# Changing a nanobody against a bacterial Ig-like domain

The target is a bacterial Ig-like domain-containing protein from a marine sediment metagenome.

Target sequence: MAITSNLAGPSFQDAPAWERIVTQIWATGDGHAEQSQTVNINGILQKIVLKASSVTGNPTVTLTIDDNGDNEIFNSGAKADGATYTFSVYEPISGIMKIAVDPSADPGGSSQTLTVVITLRGIR

Starting nanobody, numbered sequentially like the target: QVQLVESGGGLVQAGGSLRLSCAASGITSDILMLGWYRQAPGKERELVAGIILINGSTYYADSVKGRFTISRDNAKNTVYLQMNSLKPEDTAVYYCAAEPSLDSKKLYWGQGTQVTVSS

Folding the sequences together gives this model.
């Protein structure tokens, strides 16, 4: 069960909140090629949470989101592994979005995984 | 405490199938992924397949794509690895592992189960 955010409360006037969770994994020895996924979202994207696991290679991760017309609507910049980053945005979106993560290096170490979890939240 | 117990290994002819099971207990909300690693003699452990607990997304190493399938019984915290079209190169000790979110350099490991694929 995806954890819906704690947005359910009277202050939101029963507006439908939505959440989508996208994940990417690189294992030691996979290298660091960019990975992407598509999601279909209609609404106003308001929050992006980027979490990256801590690995020996100490890569940065860069999250980009492109809209249905292939326009880059969000770029996190390079963010260190082993942390959680939160971004507030206001992006009216409709259709297929491309969620891409580009690590700067292989996870390194032995038997490690760079696991990246991206949580997208918004309203309709 | 996270505890992982593997079962299902054994000897099988090339082209055959095996199904591995990993019974997981003590899984807390900070565990991101349950996965299968393998270690062939003289090699480092490598991730073979993983499943992300929060959304069920799966990962496969290129060497096993199309042949292996990871799945999870959500009610039992049990993870399975269905291994089809097995090759001698798949011979290894297979380990179940759990990746915590805050310190993924410290995986939790099971004891391992031997898979041997003969020609």
């Amino acid at each position: 069960m995806a954890i819906t955010s704690n947005l359910a409360g009277p202050s939101f006037q029963d507006a439908p909140a939505w959440e989508r969770i996208v994940t990417q994994i690189w294992a030691t020895g996979d290298g660091h090629a960019e990975q992407s996924q598509t999601v279909n979202i209609n609404g106003i994207l308001q929050k992006i949470v980027l979490k990256a696991s801590s690995v020996t290679g100490n890569p940065t991760v860069t999250l980009t989101i492109d809209d249905n017309g292939d326009n880059e609507i969000f770029n996190s910049g390079a963010k260190a592994d082993g942390a959680t980053y939160t971004f507030s945005v206001y992006e009216p979106i409709s259709g297929i979005m491309k969620i891409a993560v580009d690590p700067s290096a292989d996870p390194g170490g032995s038997s490690q995984t760079l696991t990246v979890v991206i949580t997208l939240r918004g309203i309709r | 405490q996270v505890q992982l117990v593997e079962s299902g290994g054994g000897l099988v002819q090339a082209g055959g199938s095996l199904r591995l099971s990993c019974a997981a207990s003590g899984i807390t909300s900070d565990i991101l992924m349950l996965g299968w690693y393998r270690q062939a003699p003289g090699k480092e452990r490598e991730l073979v397949a993983g499943i992300i607990l929060i959304n069920g997304s799966t990962y496969y190493a290129d060497s096993v794509k199309g042949r292996f399938t990871i799945s999870r019984d959500n009610a039992k915290n049990t993870v399975y690895l269905q291994m089809n079209s097995l090759k001698p190169e798949d011979t290894a000790v297979y380990y179940c592992a759990a990746e915590p979110s805050l310190d993924s350099k410290k995986l939790y490991w099971g004891q391992g189960t031997q898979v041997t694929v003969s020609s």

All structures and binding changes here are computed predictions, not observations.

## Step 1: M33Q/Y59V/E99Q/K105F

Binder M33 grazes target I25 and T113, while Y59 packs on I25 and hydrogen-bonds to D30. Binder E99 hydrogen-bonds to target T113 and T115, and K105 lies against S54 and V55.

The predicted effect is strongly negative. No reliable pose emerges, so the changes cannot be judged separately. The starting design remains the parent.

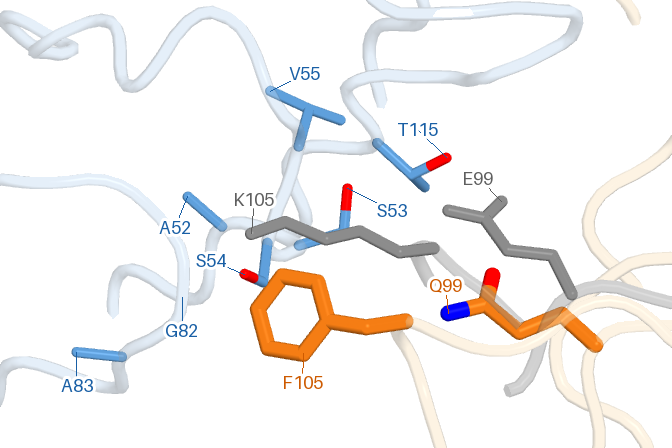
K105F and E99Q are overlaid on the earlier pose near target S53, S54, V55 and T115, with old side chains gray, new ones orange and target residues blue. These views use one predicted model apiece and draw its polar contacts as dashes; the text goes by what most predictions agree on, which may be fewer bonds.

## Step 2: I52L/I54F/N55Q/E99Y

In CDR2, I52 packs on target T23 and I25, I54 and N55 touch I21, and N55 also bonds to its backbone. Binder E99 bonds to the two target threonines.

This variant is far inferior by the score and cannot be placed confidently. Three side chains grow, so crowding is possible but unproven.

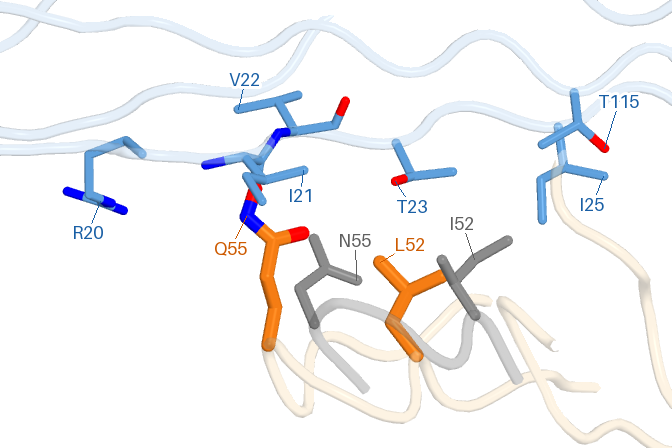
N55Q and I52L appear with target I21, T23 and I25.

## Step 3: E99Q

The CDR3 glutamate that bonds to target T113 and T115 now changes alone.

The change is predicted to be advantageous and is carried forward. Q99 keeps both bonds, and binder L102 gains a backbone-to-backbone bond with target S54. A neutral amide probably pairs with these hydroxyls at less cost than a carboxylate stripped of water.

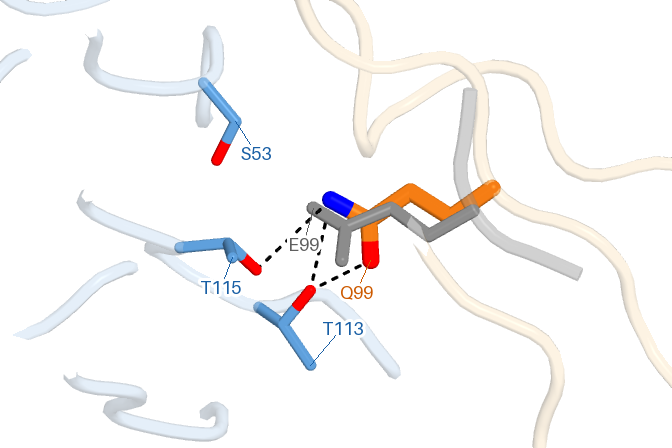
E99Q is shown with target S53, T113 and T115.

## Step 4: L102N/D103E/S104G/L107F

Binder L102 packs on target K51 and bonds to the S54 backbone, while S104 bonds to S54 and T113. Binder D103 and L107 only brush target S54 and S111, respectively.

The predicted effect is negative. Binder E103 forms a salt bridge with target K51 and F107 packs on T113, but N102 and G104 make no lasting contact. The gains apparently fail to repay those losses.

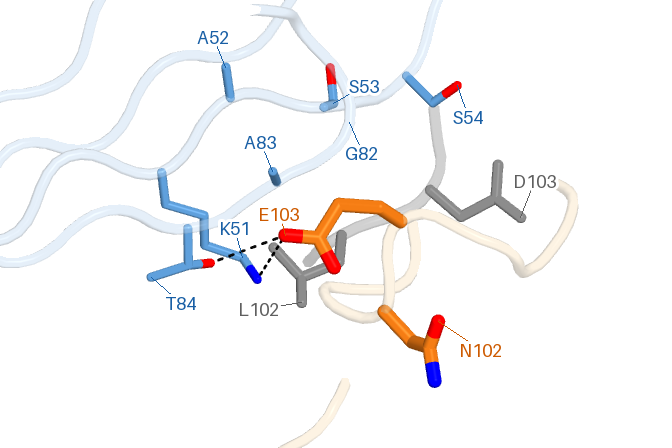
L102N and D103E appear near target K51, S54 and T84, with the old binder overlaid on the new pose.

## Step 5: D103T

Binder D103 has only a glancing contact with target S54.

Threonine is inferior by the score. It makes no stable contact, and neighboring S104 loses bonds to the backbone of target S54 and T113. The aspartate may help shape the loop.

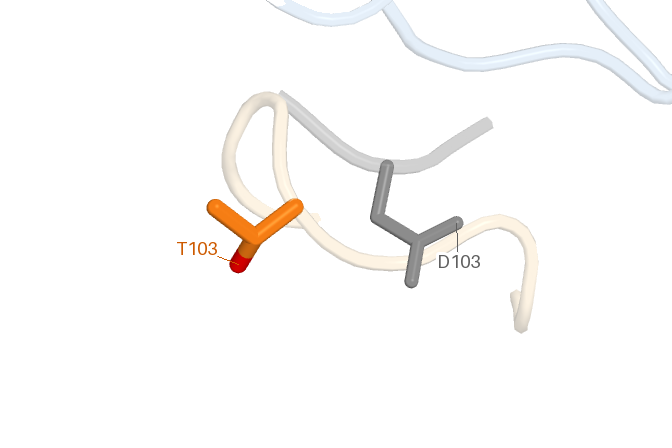
D103T is shown with the old binder overlaid on the new pose and no target residue close enough to draw.

## Step 6: N55M

Binder N55 hydrogen-bonds to the backbone of target I21.

Methionine is predicted to be severely damaging, leaving no trustworthy pose. Its longer side chain lacks an amide, which suggests that the bond or the close fit matters.

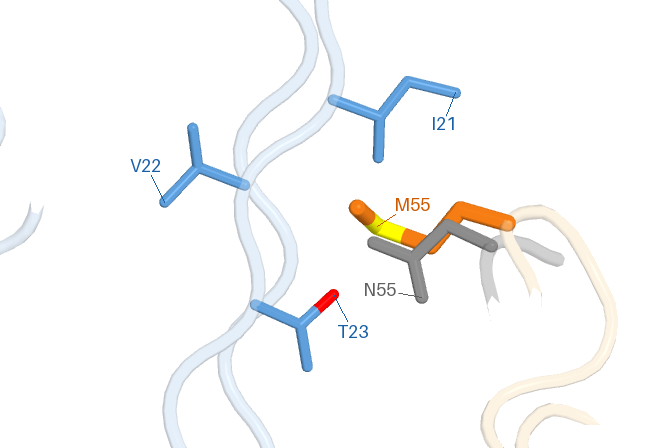
N55M sits beside target I21, V22 and T23.

## Step 7: I54L/Y59T/S101G/L102I

Binder I54 packs on target I21, and Y59 contacts I25 and D30. Binder S101 skims target K51 and S53, while L102 engages K51 and S54.

The combination is inferior to the parent by the score. Binder L54 and T59 still pack on target I21 and I25, G101 makes little contact, and I102 shifts to target G82 and A83. Lost bonds to target D30 and the S54 backbone could each contribute.

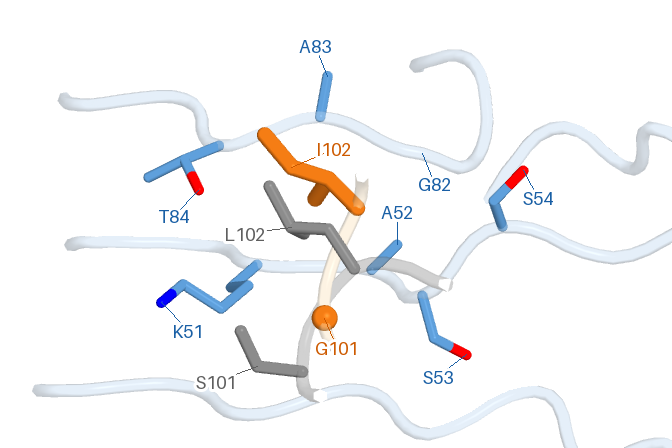
L102I and S101G appear with target K51, S53, S54, G82 and A83.

## Step 8: S57G

Binder S57, in CDR2, hydrogen-bonds to target T23.

The predicted effect is positive, and this variant becomes the parent. G57 hardly reaches T23, but binder Y59 now packs on target D30. Glycine may let the loop settle more comfortably, outweighing the lost bond.

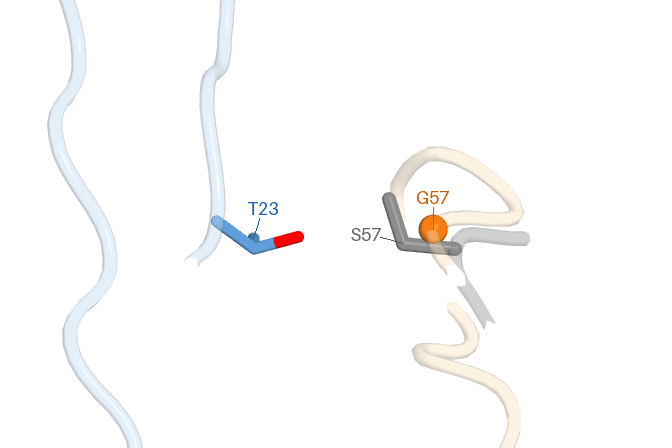
S57G is shown beside target T23.

## Step 9: I52V

Binder I52 rests on target T23 and I25.

Valine is predicted to be tolerated, with essentially no change, and is not adopted. It keeps the T23 contact but loses I25, so the extra carbon seems dispensable.

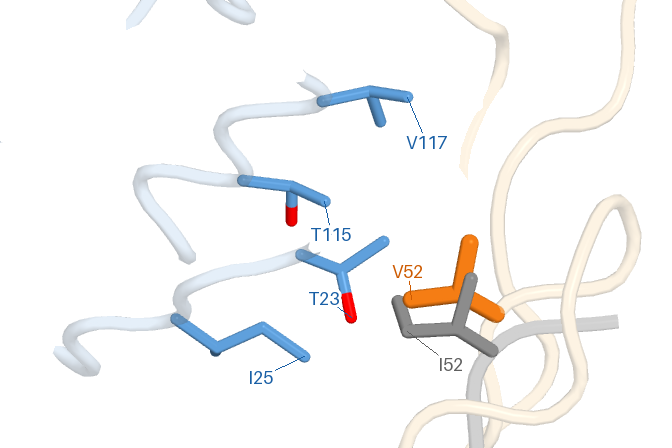
I52V appears with target T23, I25, T115 and V117.

## Step 10: M33L/N55Q/L102E/S104Y

Binder M33 lightly touches target I25 and T113, and N55 bonds to the I21 backbone. Binder L102 and S104 both bond to target S54 and pack on K51 and T113, respectively.

By the score the result is far inferior, with no dependable pose. Replacing N55 is a suspect after step 6, although the other changes could share the blame.

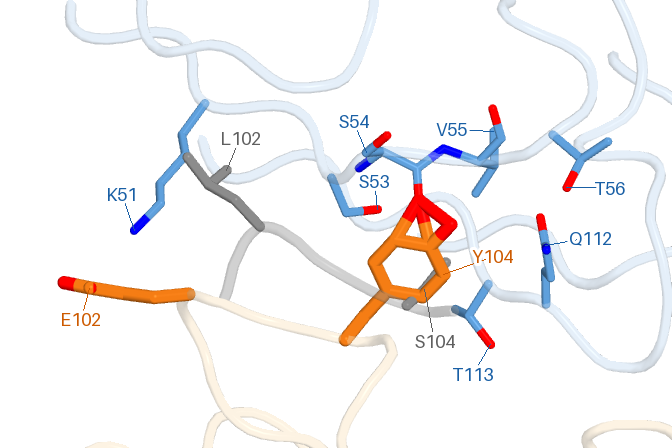
S104Y and L102E appear near target K51, S54 and T113.

## Step 11: Y59Q

Binder Y59 lies across target I25, A27 and D30 and hydrogen-bonds to D30.

The predicted effect is sharply negative. Q59 still touches target I25 and bonds to its backbone and to Q35, but loses A27 and D30. A flexible amide seems a poor substitute for a broad ring tipped with a hydroxyl.

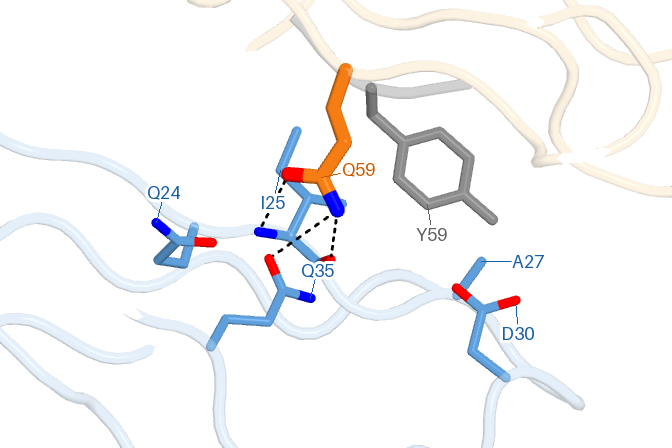
Y59Q is drawn with target I25, A27, D30 and Q35.

## Step 12: L102P

Binder L102 packs on target K51 and shares a backbone bond with S54.

Proline is predicted to be tolerated, roughly matching the parent, which stays. The backbone bond survives while the K51 packing disappears, suggesting that leucine's side chain adds little.

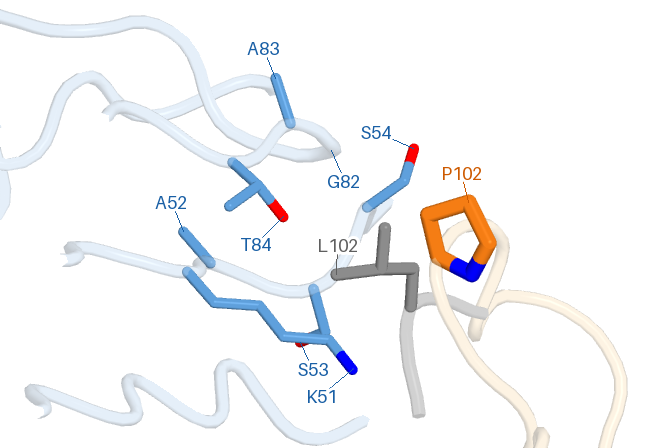
L102P appears with target K51, S53 and S54.

## Step 13: S104Q

Binder S104 bonds to the backbone of target S54 and T113 and packs on T113.

Glutamine is predicted to be damaging. It merely grazes target S53 and S54, probably because it is too long to fit where serine does.

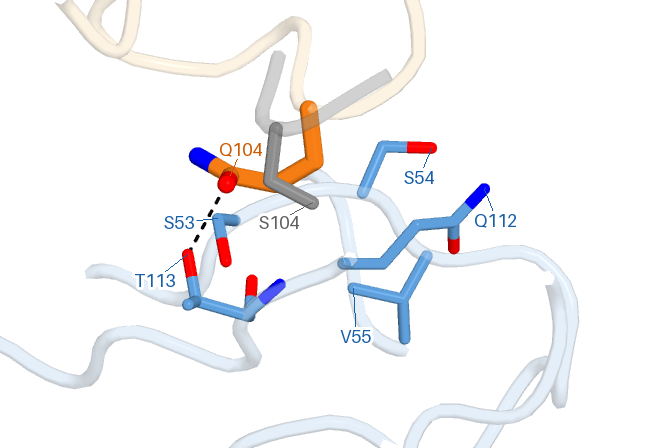
S104Q is shown with target S53, S54 and T113.

## Step 14: Q99E

Binder Q99 bonds to target T113 and T115, and this change restores the original glutamate.

The reversion is inferior by the score. E99 keeps both bonds and even adds one to target S53. As in step 3, the cost of burying charge may matter more than an extra bond.

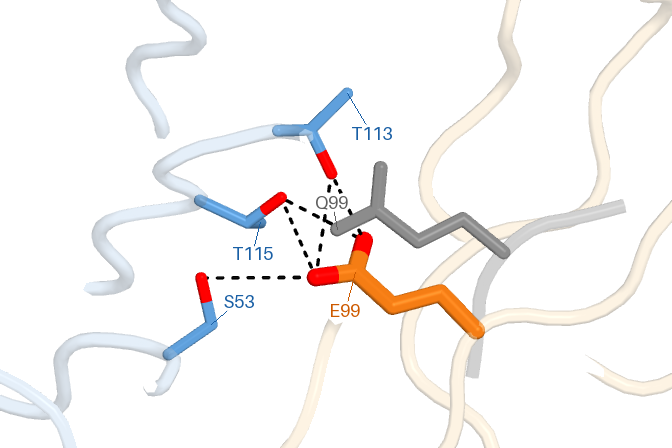
Q99E appears with target S53, T113 and T115.

## Step 15: K105S

Binder K105 packs against target V55.

The predicted effect is negative. S105 only brushes target Q112, and binder S104 stops packing on T113. Lysine's long carbon chain likely supplies a packing surface that serine lacks.

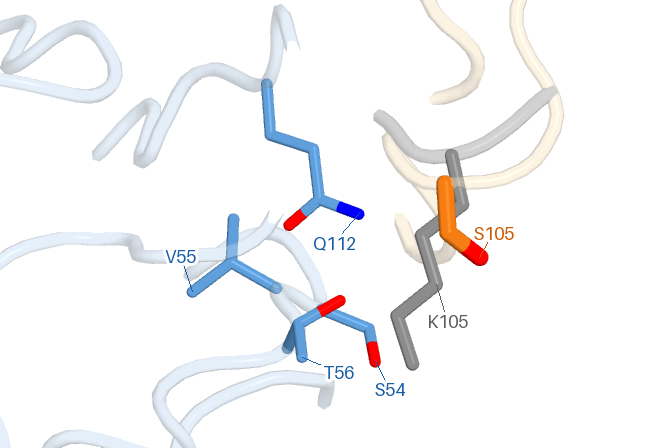
K105S is drawn near target V55 and Q112.

## Step 16: I52V/P100M/S101I/L107N

Binder I52 packs on target T23 and I25, and P100 has no persistent contact. Binder S101 skims target K51 and S53, and L107 skims S111.

The set is predicted to be highly advantageous and becomes the parent. Binder N107 and Y37 now bond to the backbone of target S111, while R45 loses its bond to that residue. Binder V52 retains both contacts, M33 packs on target I25, and Q99 adds a bond to the T113 backbone.

Binder M100 and I101 make little or no contact and may instead reshape CDR3. I52V alone was neutral, so the gain probably involves the CDR3 changes, though none is isolated.

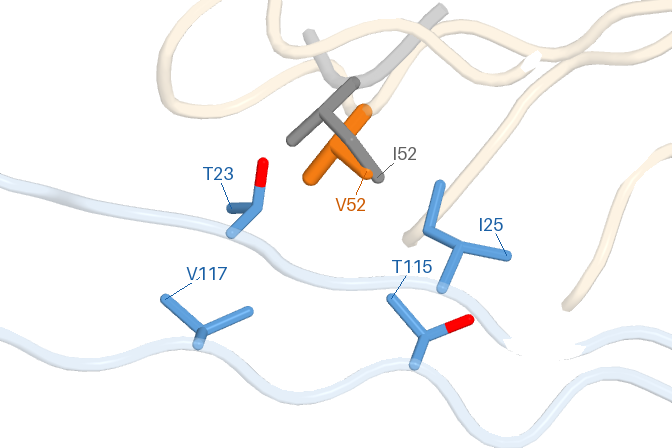
I52V is shown with target T23, I25, T115 and V117.

## Step 17: Q99S

Binder Q99 bonds to target T113, including its backbone, and to T115.

Serine is far inferior by the score and holds no steady contact. It is neutral and polar like glutamine, but evidently too short to reach the threonines.

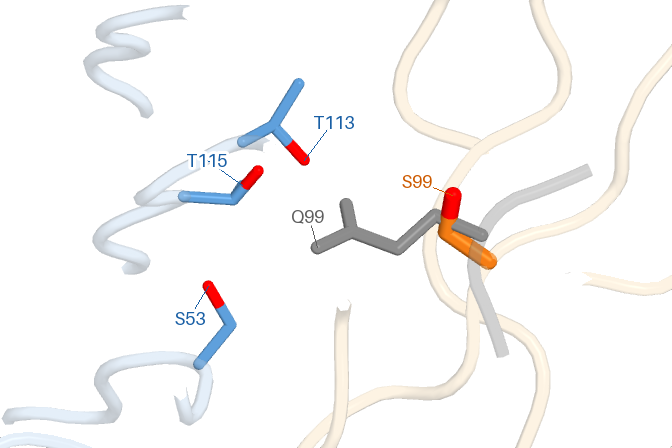
Q99S appears with target S53, T113 and T115.

## The resulting design

The best design comes from step 16 and carries I52V/S57G/E99Q/P100M/S101I/L107N. It is far superior to the start by the score, with a confidently predicted interface.

Final sequence: QVQLVESGGGLVQAGGSLRLSCAASGITSDILMLGWYRQAPGKERELVAGIVLINGGTYYADSVKGRFTISRDNAKNTVYLQMNSLKPEDTAVYYCAAQMILDSKKNYWGQGTQVTVSS

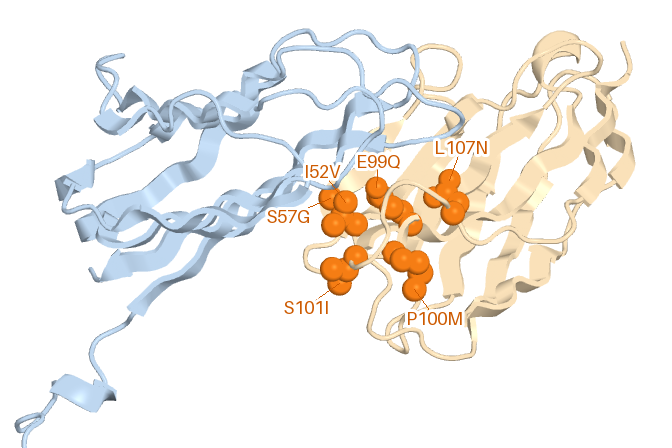
The final complex shows the target in pale blue, the binder in pale orange and side chains that differ from the start as orange spheres.

## What the predictions favor

On the target strands, the predictions favor a long, neutral amide at binder position 99, facing T113 and T115, and tyrosine at 59, spanning I25, A27 and loop residue D30. Binder N55 suits the backbone of target I21, supported by nonpolar packing from I54 and from valine or isoleucine at 52. Glycine is preferred to serine at binder position 57.

Along the target loops, the predictions favor small S104 near S54 and long K105 against V55, with D103 retained. Binder N107 bonds to target S111, but its benefit is predicted only together with V52, M100 and I101.

They argue against glutamate or serine at binder position 99, replacing N55, removing the ring at 59, enlarging S104 and shortening K105. An added hydrogen bond or salt bridge does not by itself ensure better predicted binding.